The target was peptidyl-tRNA hydrolase from unclassified Klosneuvirinae.

Target sequence: MEKPIVQYLIVNSDLNMGKGKIASQIGHCVNEITERIIISAYESKKPPEYYSTYMKWKMHGSAKIVLKASGEKLQELMKLDHCIPVYDAGKTQIEAGSLTCIGFYPSSEIGVLLKDLKLL

Starting nanobody binder, numbered sequentially along its chain: EVQLVESGGGLVQPGGSLRLSCTTSTSLSSLIYMGWYRQAPGKQRELVASINNGGIPRYADSMKGRFTISRDNARNTVFLEMNNLTTEDTAVYYCNAYELGEDNELDAYWGQGTQVTVSS

Computed backbone of the complex, before any changes:
Amino acid sequence: MEKPIVQYLIVNSDLNMGKGKIASQIGHCVNEITERIIISAYESKKPPEYYSTYMKWKMHGSAKIVLKASGEKLQELMKLDHCIPVYDAGKTQIEAGSLTCIGFYPSSEIGVLLKDLKLL
Amino acid sequence: EVQLVESGGGLVQPGGSLRLSCTTSTSLSSLIYMGWYRQAPGKQRELVASINNGGIPRYADSMKGRFTISRDNARNTVFLEMNNLTTEDTAVYYCNAYELGEDNELDAYWGQGTQVTVSS
Repeated sequence: MEKPIVQYLIVNSDLNMGKGKIASQIGHCVNEITERIIISAYESKKPPEYYSTYMKWKMHGSAKIVLKASGEKLQELMKLDHCIPVYDAGKTQIEAGSLTCIGFYPSSEIGVLLKDLKLL
Repeated sequence: EVQLVESGGGLVQPGGSLRLSCTTSTSLSSLIYMGWYRQAPGKQRELVASINNGGIPRYADSMKGRFTISRDNARNTVFLEMNNLTTEDTAVYYCNAYELGEDNELDAYWGQGTQVTVSS
């Protein structure tokens, strides 16, 4: 049977964020990813392959798994394709736009690279 | 390990109705997703309908308006109501569920299938 498609989101565990802040940062990440996928498909004569994966994911429950990792690990993972970072808007100035989380486009393949990370 | 048991299949005339049931060995709230799939002779297995743990249903375009998926948490059962059946609906219908696994991936479970035959 086909492998399940999952959207993975990874929160920076080095930052002292409350539950509400974490939730809003994850929301920003999901929204940005969704917008990019839909806009790219709408503007393309030939929709990209990740659009068909996204549509299939949407039909199969839109599963999301939220993990945590160090800021250093997030920096490494950001080098992978279809990874979207979220930075603090900077009103608190903890760092010049601290990296709060990253998220991946829905995928059936990326989970193997994330198997050792901890659940949030 | 999650066990899924389908029931409710059978022979029905065109235009008729049938209700399939899928009973799980665990609480429905512990499953991220449940879905109904079907496979007709010589065809690939295809999604019919799905419902997530929040009760949000999704339907394949060809089933829209004729089929309804629902859940009864108290009975650990997911239903597929099928109306206005045609011979093209003849297939083995399978129940499917996802659960979060140990490696940050989803584990998929399948029932044995129940035969639906639409014939005059």

All structures and outcomes here were computed predictions, and none was confirmed by experiment.

## Design 1: Y59I/Y98W

I'd call Y59I/Y98W a heavy loser for predicted binding, so the starting binder remained the reference. In that reference, Y59 in CDR2 grazed target M59, and Y98 in CDR3 rested against target P4. The variant could not be placed reliably on the target, and neither mutation could be blamed alone.

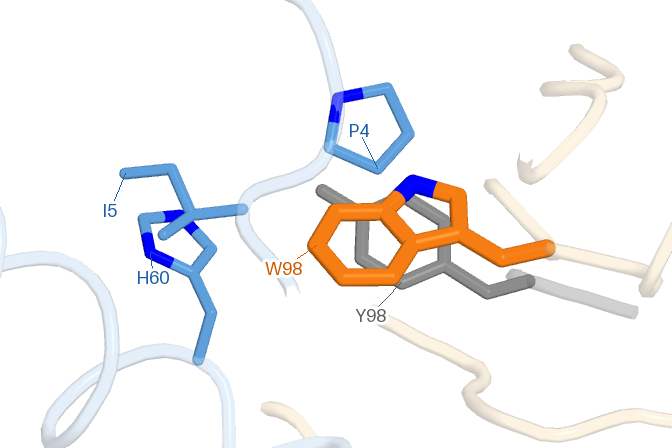
Y98W near target P4, I5 and H60, with the old side chain gray, the new one orange and target residues blue. These views use one predicted model apiece and draw its polar contacts as dashes; only those that persist from model to model count as bonds in the text.

## Design 2: Y98I/L106M

Against the target, the Y98I/L106M variant was predicted to perform far worse than the reference and was dropped. Binder Y98 and L106 had shared target P4, with L106 also reaching V6. Both replacements were hydrophobic, yet no dependable binding arrangement emerged, suggesting that shape mattered on this nonpolar patch.

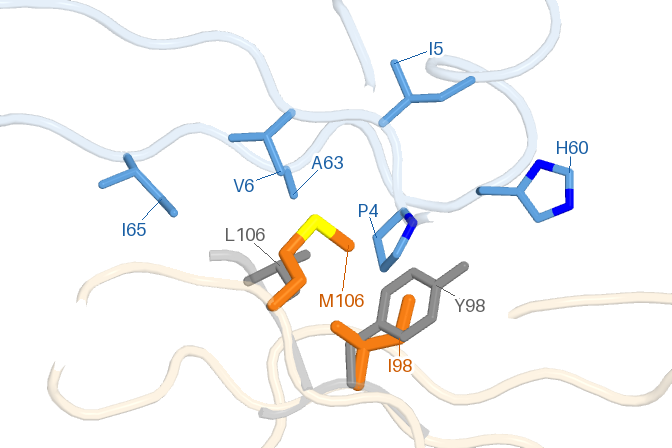
Y98I/L106M laid onto the earlier design's pose, near target P4, V6, H60 and I65.

## Design 3: Y33N/D103N

With Y33N/D103N on the binder, predicted affinity increased, and this became the reference. In CDR1, Y33 had leaned on target H60 and G61; the smaller N33 kept the G61 contact and hydrogen-bonded to the H60 backbone. In CDR3, N103 settled against target K115, which D103 had only brushed. Binder S50 also gained contact with target H60, while binder E105 lost its hydrogen bond to the target V112 backbone. An amide plausibly suited the exposed backbone at H60, but either mutation could have supplied the gain.

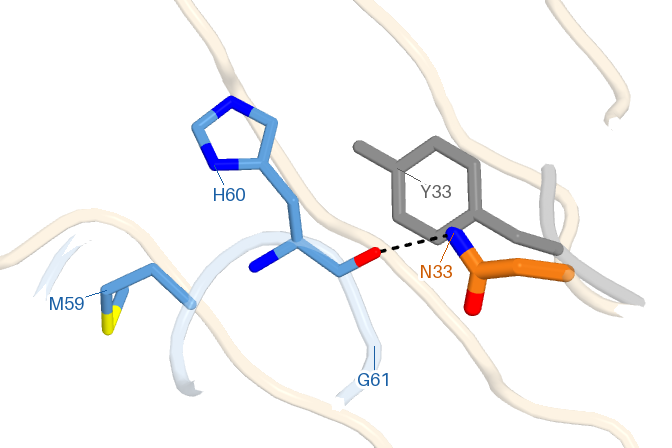
Y33N beside target M59, H60 and G61.

## Design 4: R58E/Y98H

The R58E/Y98H variant's modelled engagement with the target remained about steady, and the reference stood. Binder R58 had placed a positive charge near target K58. E58 turned this into a salt bridge and kept touching target K58 and M59, while binder H98 preserved the contact with target P4. The better charge pairing brought no net benefit, perhaps because it was worth little or because Y98H offset it.

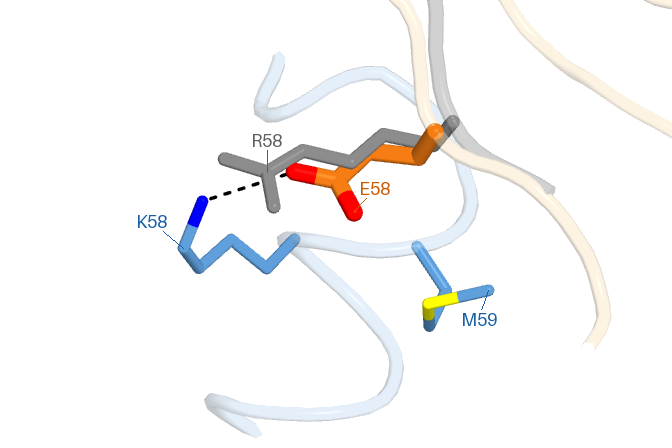
R58E beside target K58 and M59.

## Design 5: L100I/N104Y

L100I/N104Y produced far looser predicted binding than the reference and was discarded. Binder L100 had nestled against target I65 and L119. Binder N104 had touched target L67 and hydrogen-bonded to the backbone of L114 and L117, while its own backbone bonded to target Y8. No reliable complex was obtained. A bulky ring may have disrupted that network, though the altered branching at 100 could also have hurt.

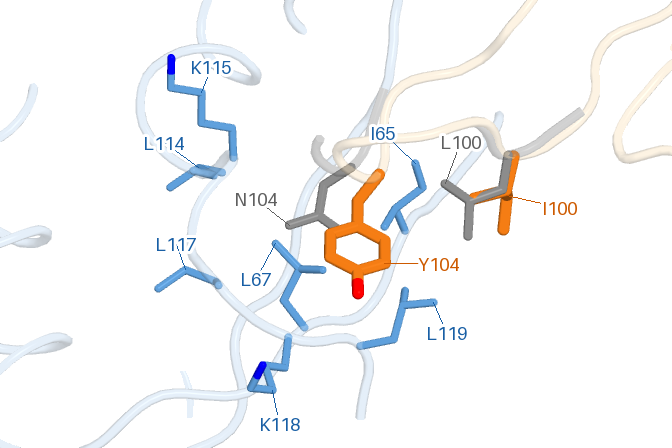
L100I/N104Y among target I65, L67, L114, L117 and L119.

## Design 6: I32F/G54A

I'd call I32F/G54A a winner for predicted binding, and it became the reference. Binder I32 had lain against target A63, whereas the larger F32 reached target I65, a reasonable hydrophobic partner for a ring. Binder position 54 made no consistent target contact as either glycine or alanine. The visible change was therefore at 32, but an effect of A54 on the shape of CDR2 could not be excluded.

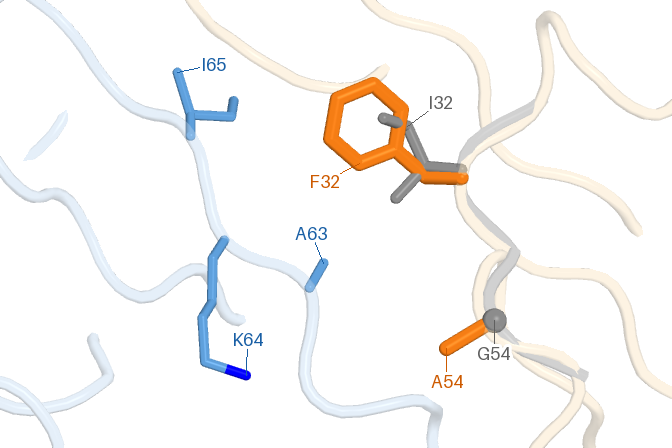
I32F/G54A with target A63, K64 and I65.

## Design 7: F32M/N52H

The F32M/N52H variant was predicted to perform worse against the target than the reference, which was kept. Binder M32 gave up the ring's contact with target I65 and only skimmed A63 and K64. Binder N52 had sat against target G61 and hydrogen-bonded to its backbone, whereas H52 hardly reached it. Losing that bond was a plausible cost, although the two mutations were not separated.

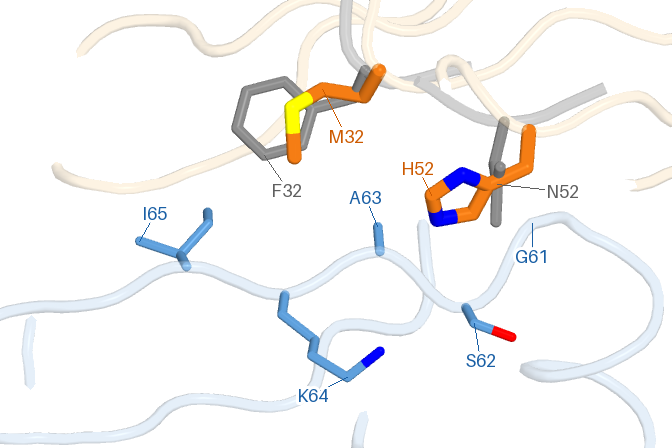
F32M/N52H along target G61 through I65.

## Design 8: E99Q

With E99Q on the binder, computed affinity roughly matched the reference, and the mutation was not adopted. Neither side chain at this CDR3 position made lasting contact with the target, which probably explained why removing the charge mattered so little.

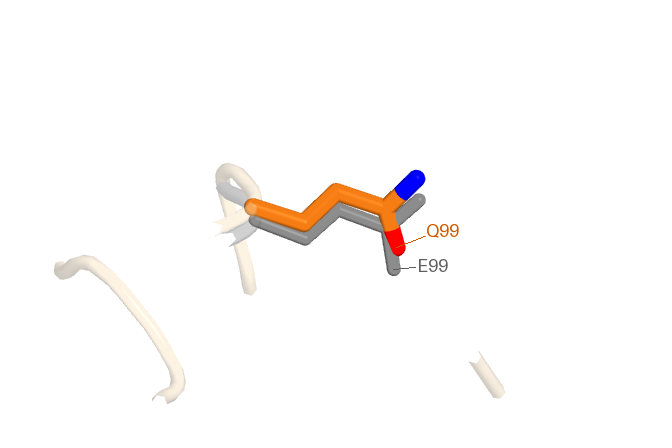
E99Q, with no target residue close enough to be drawn.

## Design 9: F32L/N104W

The F32L/N104W variant's predicted engagement faded sharply, leaving the reference in place. Binder L32 only grazed target A63 and I65. Binder W104 spread across target L67, K115, K118 and L119 and kept the bonds to Y8 and L117, but lost those to the L114 and K115 backbone. Contacts of binder S50 with target H60 and binder L106 with target I65 also disappeared. The indole's extra packing apparently could not repay these combined losses.

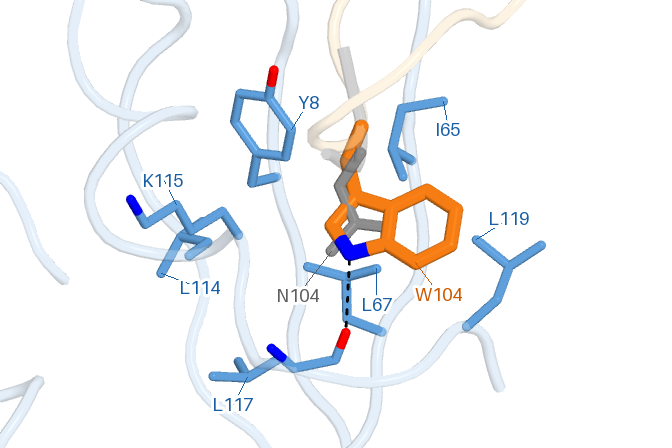
N104W among target Y8, L67, L114, K115, L117 and L119.

## Design 10: F32N

F32N produced predicted binding about equivalent to the reference, so F32 stayed. Binder N32 lost the contact with target I65 and lay only lightly against A63 and K64. This single mutation suggested that the ring's packing was dispensable. It also cast doubt on crediting F32 in design 6, and shifted suspicion toward N52H and N104W in designs 7 and 9.

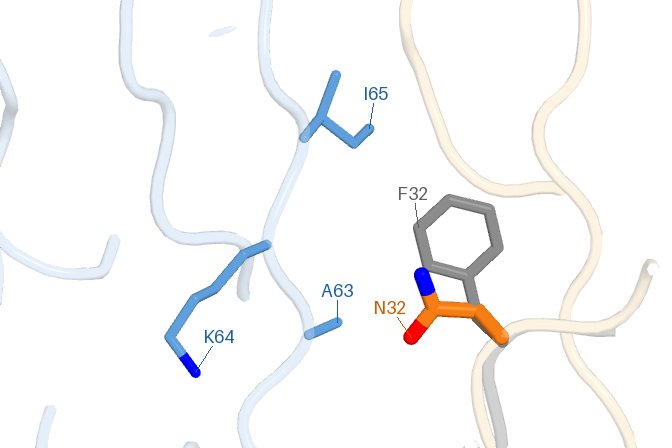
F32N beside target A63, K64 and I65.

## Design 11: L106V

I'd call L106V neutral for predicted binding, and the reference kept its leucine. The shorter valine still met target P4, V6 and I65, apparently enough to satisfy this hydrophobic patch. Elsewhere, binder F32 gained contact with target A63, and target H60 picked up binder N33 and Y98 as packing partners while losing S50.

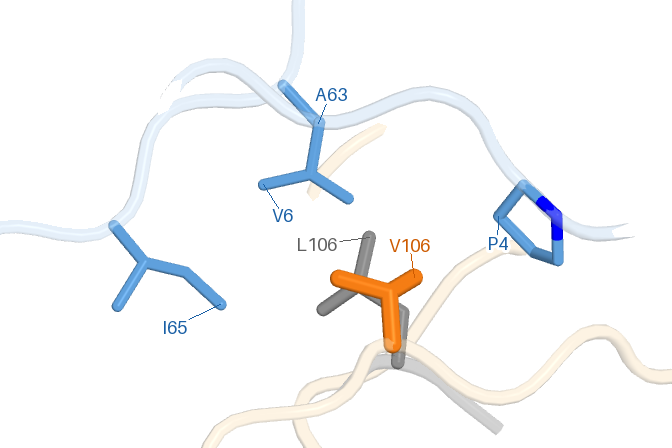
L106V against target P4, V6, A63 and I65.

## Design 12: L106T

Against the target, the L106T variant performed far worse than the reference in the predictions and was rejected. Binder L106 had covered target P4, V6 and I65, but with threonine the binder found no convincing placement. Threonine is close in size and shape to the tolerated valine, so the likely problem was bringing a hydroxyl into nonpolar surroundings.

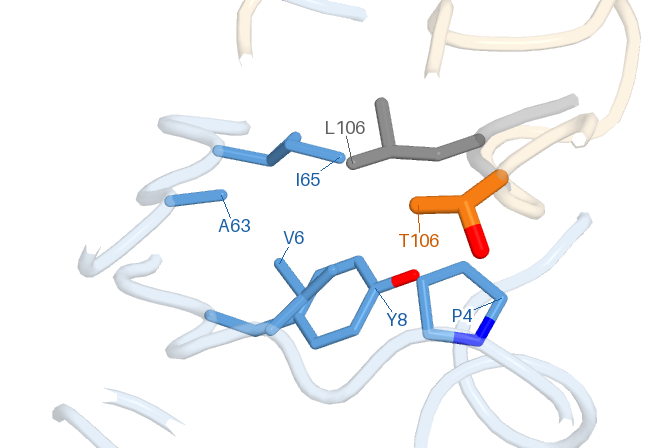
L106T near target P4, V6, Y8, A63 and I65.

## Design 13: S50D/Y98P

With S50D/Y98P, predicted affinity fell far below that of the reference, which stood. Binder S50 had hydrogen-bonded to the target M59 backbone and touched H60, while binder Y98 had met target P4. The variant's position on the target was too uncertain to interpret. Aspartate normally cannot donate a hydrogen bond as serine does, and proline constrains the backbone, so either could have been responsible.

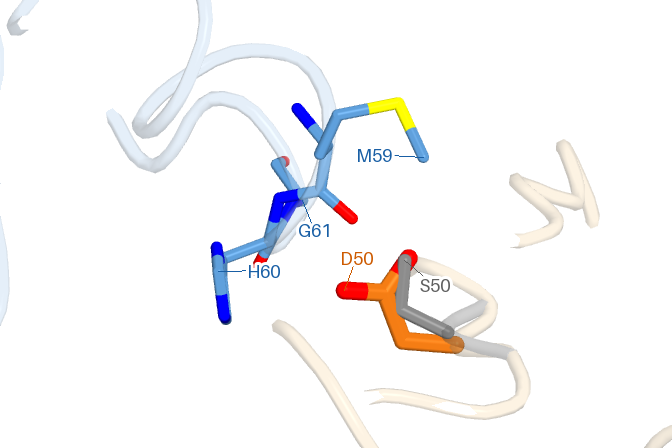
S50D laid onto the earlier design's pose, beside target M59, H60 and G61.

## Design 14: S50Y/N52H

The S50Y/N52H variant's computed engagement weakened greatly, and it was set aside. Both mutations replaced small CDR2 residues that had hydrogen-bonded to the target backbone, S50 at M59 and N52 at G61. No trustworthy complex resulted, so crowding by the larger rings remained only a reasonable guess.

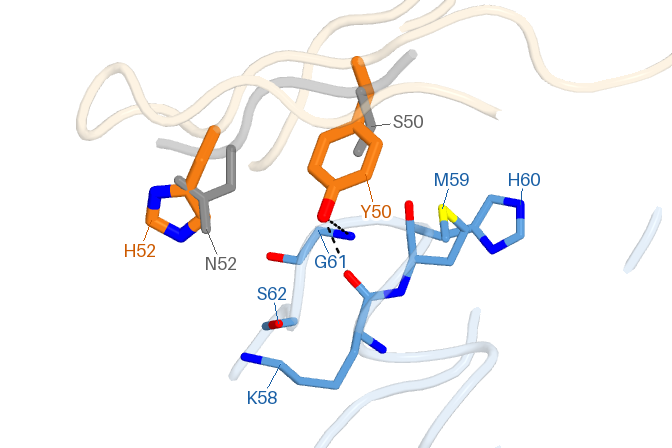
S50Y/N52H along target K58 through S62.

## Design 15: Y98L

Y98L produced tighter predicted binding than the reference and was carried forward. Binder L98 met target P4 as tyrosine had. Elsewhere, binder E105 gained a salt bridge with target K3 and binder F32 reached target A63, while binder S50 lost contact with target H60. Leucine may have let the binder seat more favorably, since the P4 contact alone did not explain the gain.

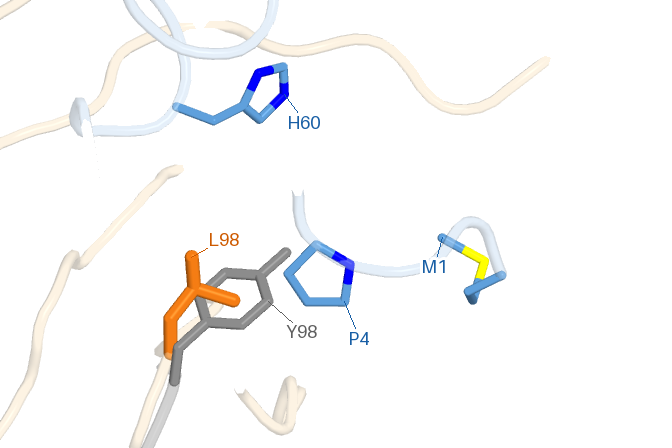
Y98L near target M1, P4 and H60.

## Design 16: S50P/L98V

I'd call S50P/L98V a severe loser for predicted binding, and the reference was retained. Binder P50, lacking serine's hydroxyl, lost the bond to the target M59 backbone and merely brushed M59 and H60. Binder V98 no longer held target P4, and binder N52 lost its bond to the target G61 backbone. Either mutation could have driven the decline.

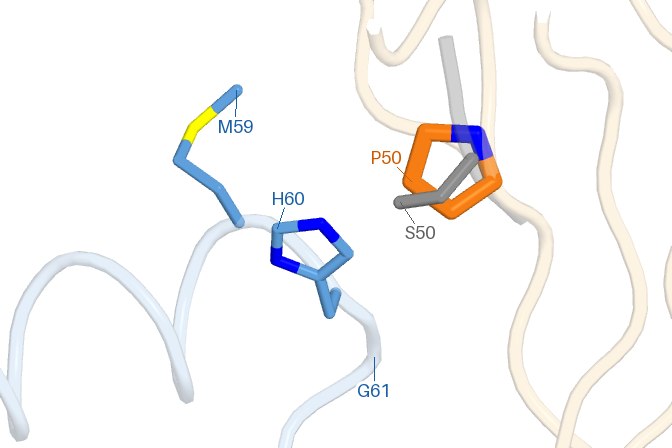
S50P beside target M59, H60 and G61.

## What the predictions favored

Design 15 was the overall best. It carried I32F/Y33N/G54A/Y98L/D103N, had a confidently modelled interface, and was predicted to bind far better than the start.

Final sequence: EVQLVESGGGLVQPGGSLRLSCTTSTSLSSLFNMGWYRQAPGKQRELVASINNAGIPRYADSMKGRFTISRDNARNTVFLEMNNLTTEDTAVYYCNALELGENNELDAYWGQGTQVTVSS

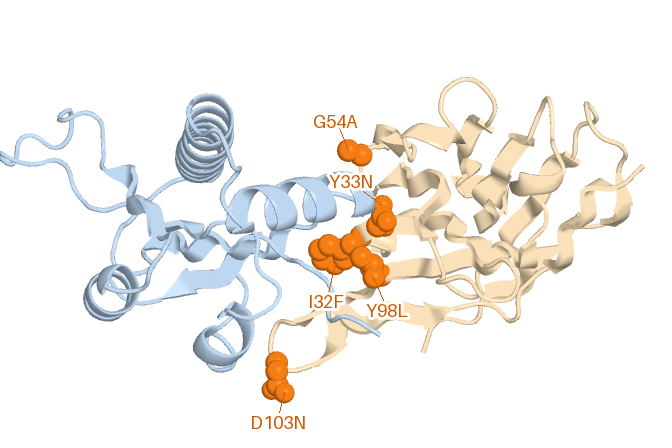
The final complex, with the target pale blue, the binder pale orange and the side chains that differ from the start as orange spheres.

Along target M59, H60 and G61, the predictions favored small polar binder residues able to hydrogen-bond to backbone: N33, S50 and N52. Binder framework residues Y37 and L47 supported this region but were never varied. Binder N104 similarly bonded to the backbone of target L114 and L117. Every design that replaced S50, N52 or N104 fared worse, though each carried two mutations.

On the target's nonpolar surface, the predictions favored aliphatic binder side chains: L98 against P4, L100 against I65 and L119, and leucine or valine at 106 against P4, V6 and I65. Binder E105 paired with target K3 and binder N103 lay against target K115, although neither contribution was isolated. Binder positions 32 and 99 each tolerated an amide, and a salt bridge to target K58 showed no net advantage in the one design that made it.

The clearest thing to avoid was a polar side chain such as threonine at binder position 106. With less certainty, the predictions also argued against bulky rings at 50, 52 or 104, aspartate or proline at 50, and tryptophan, proline or β-branched residues at 98.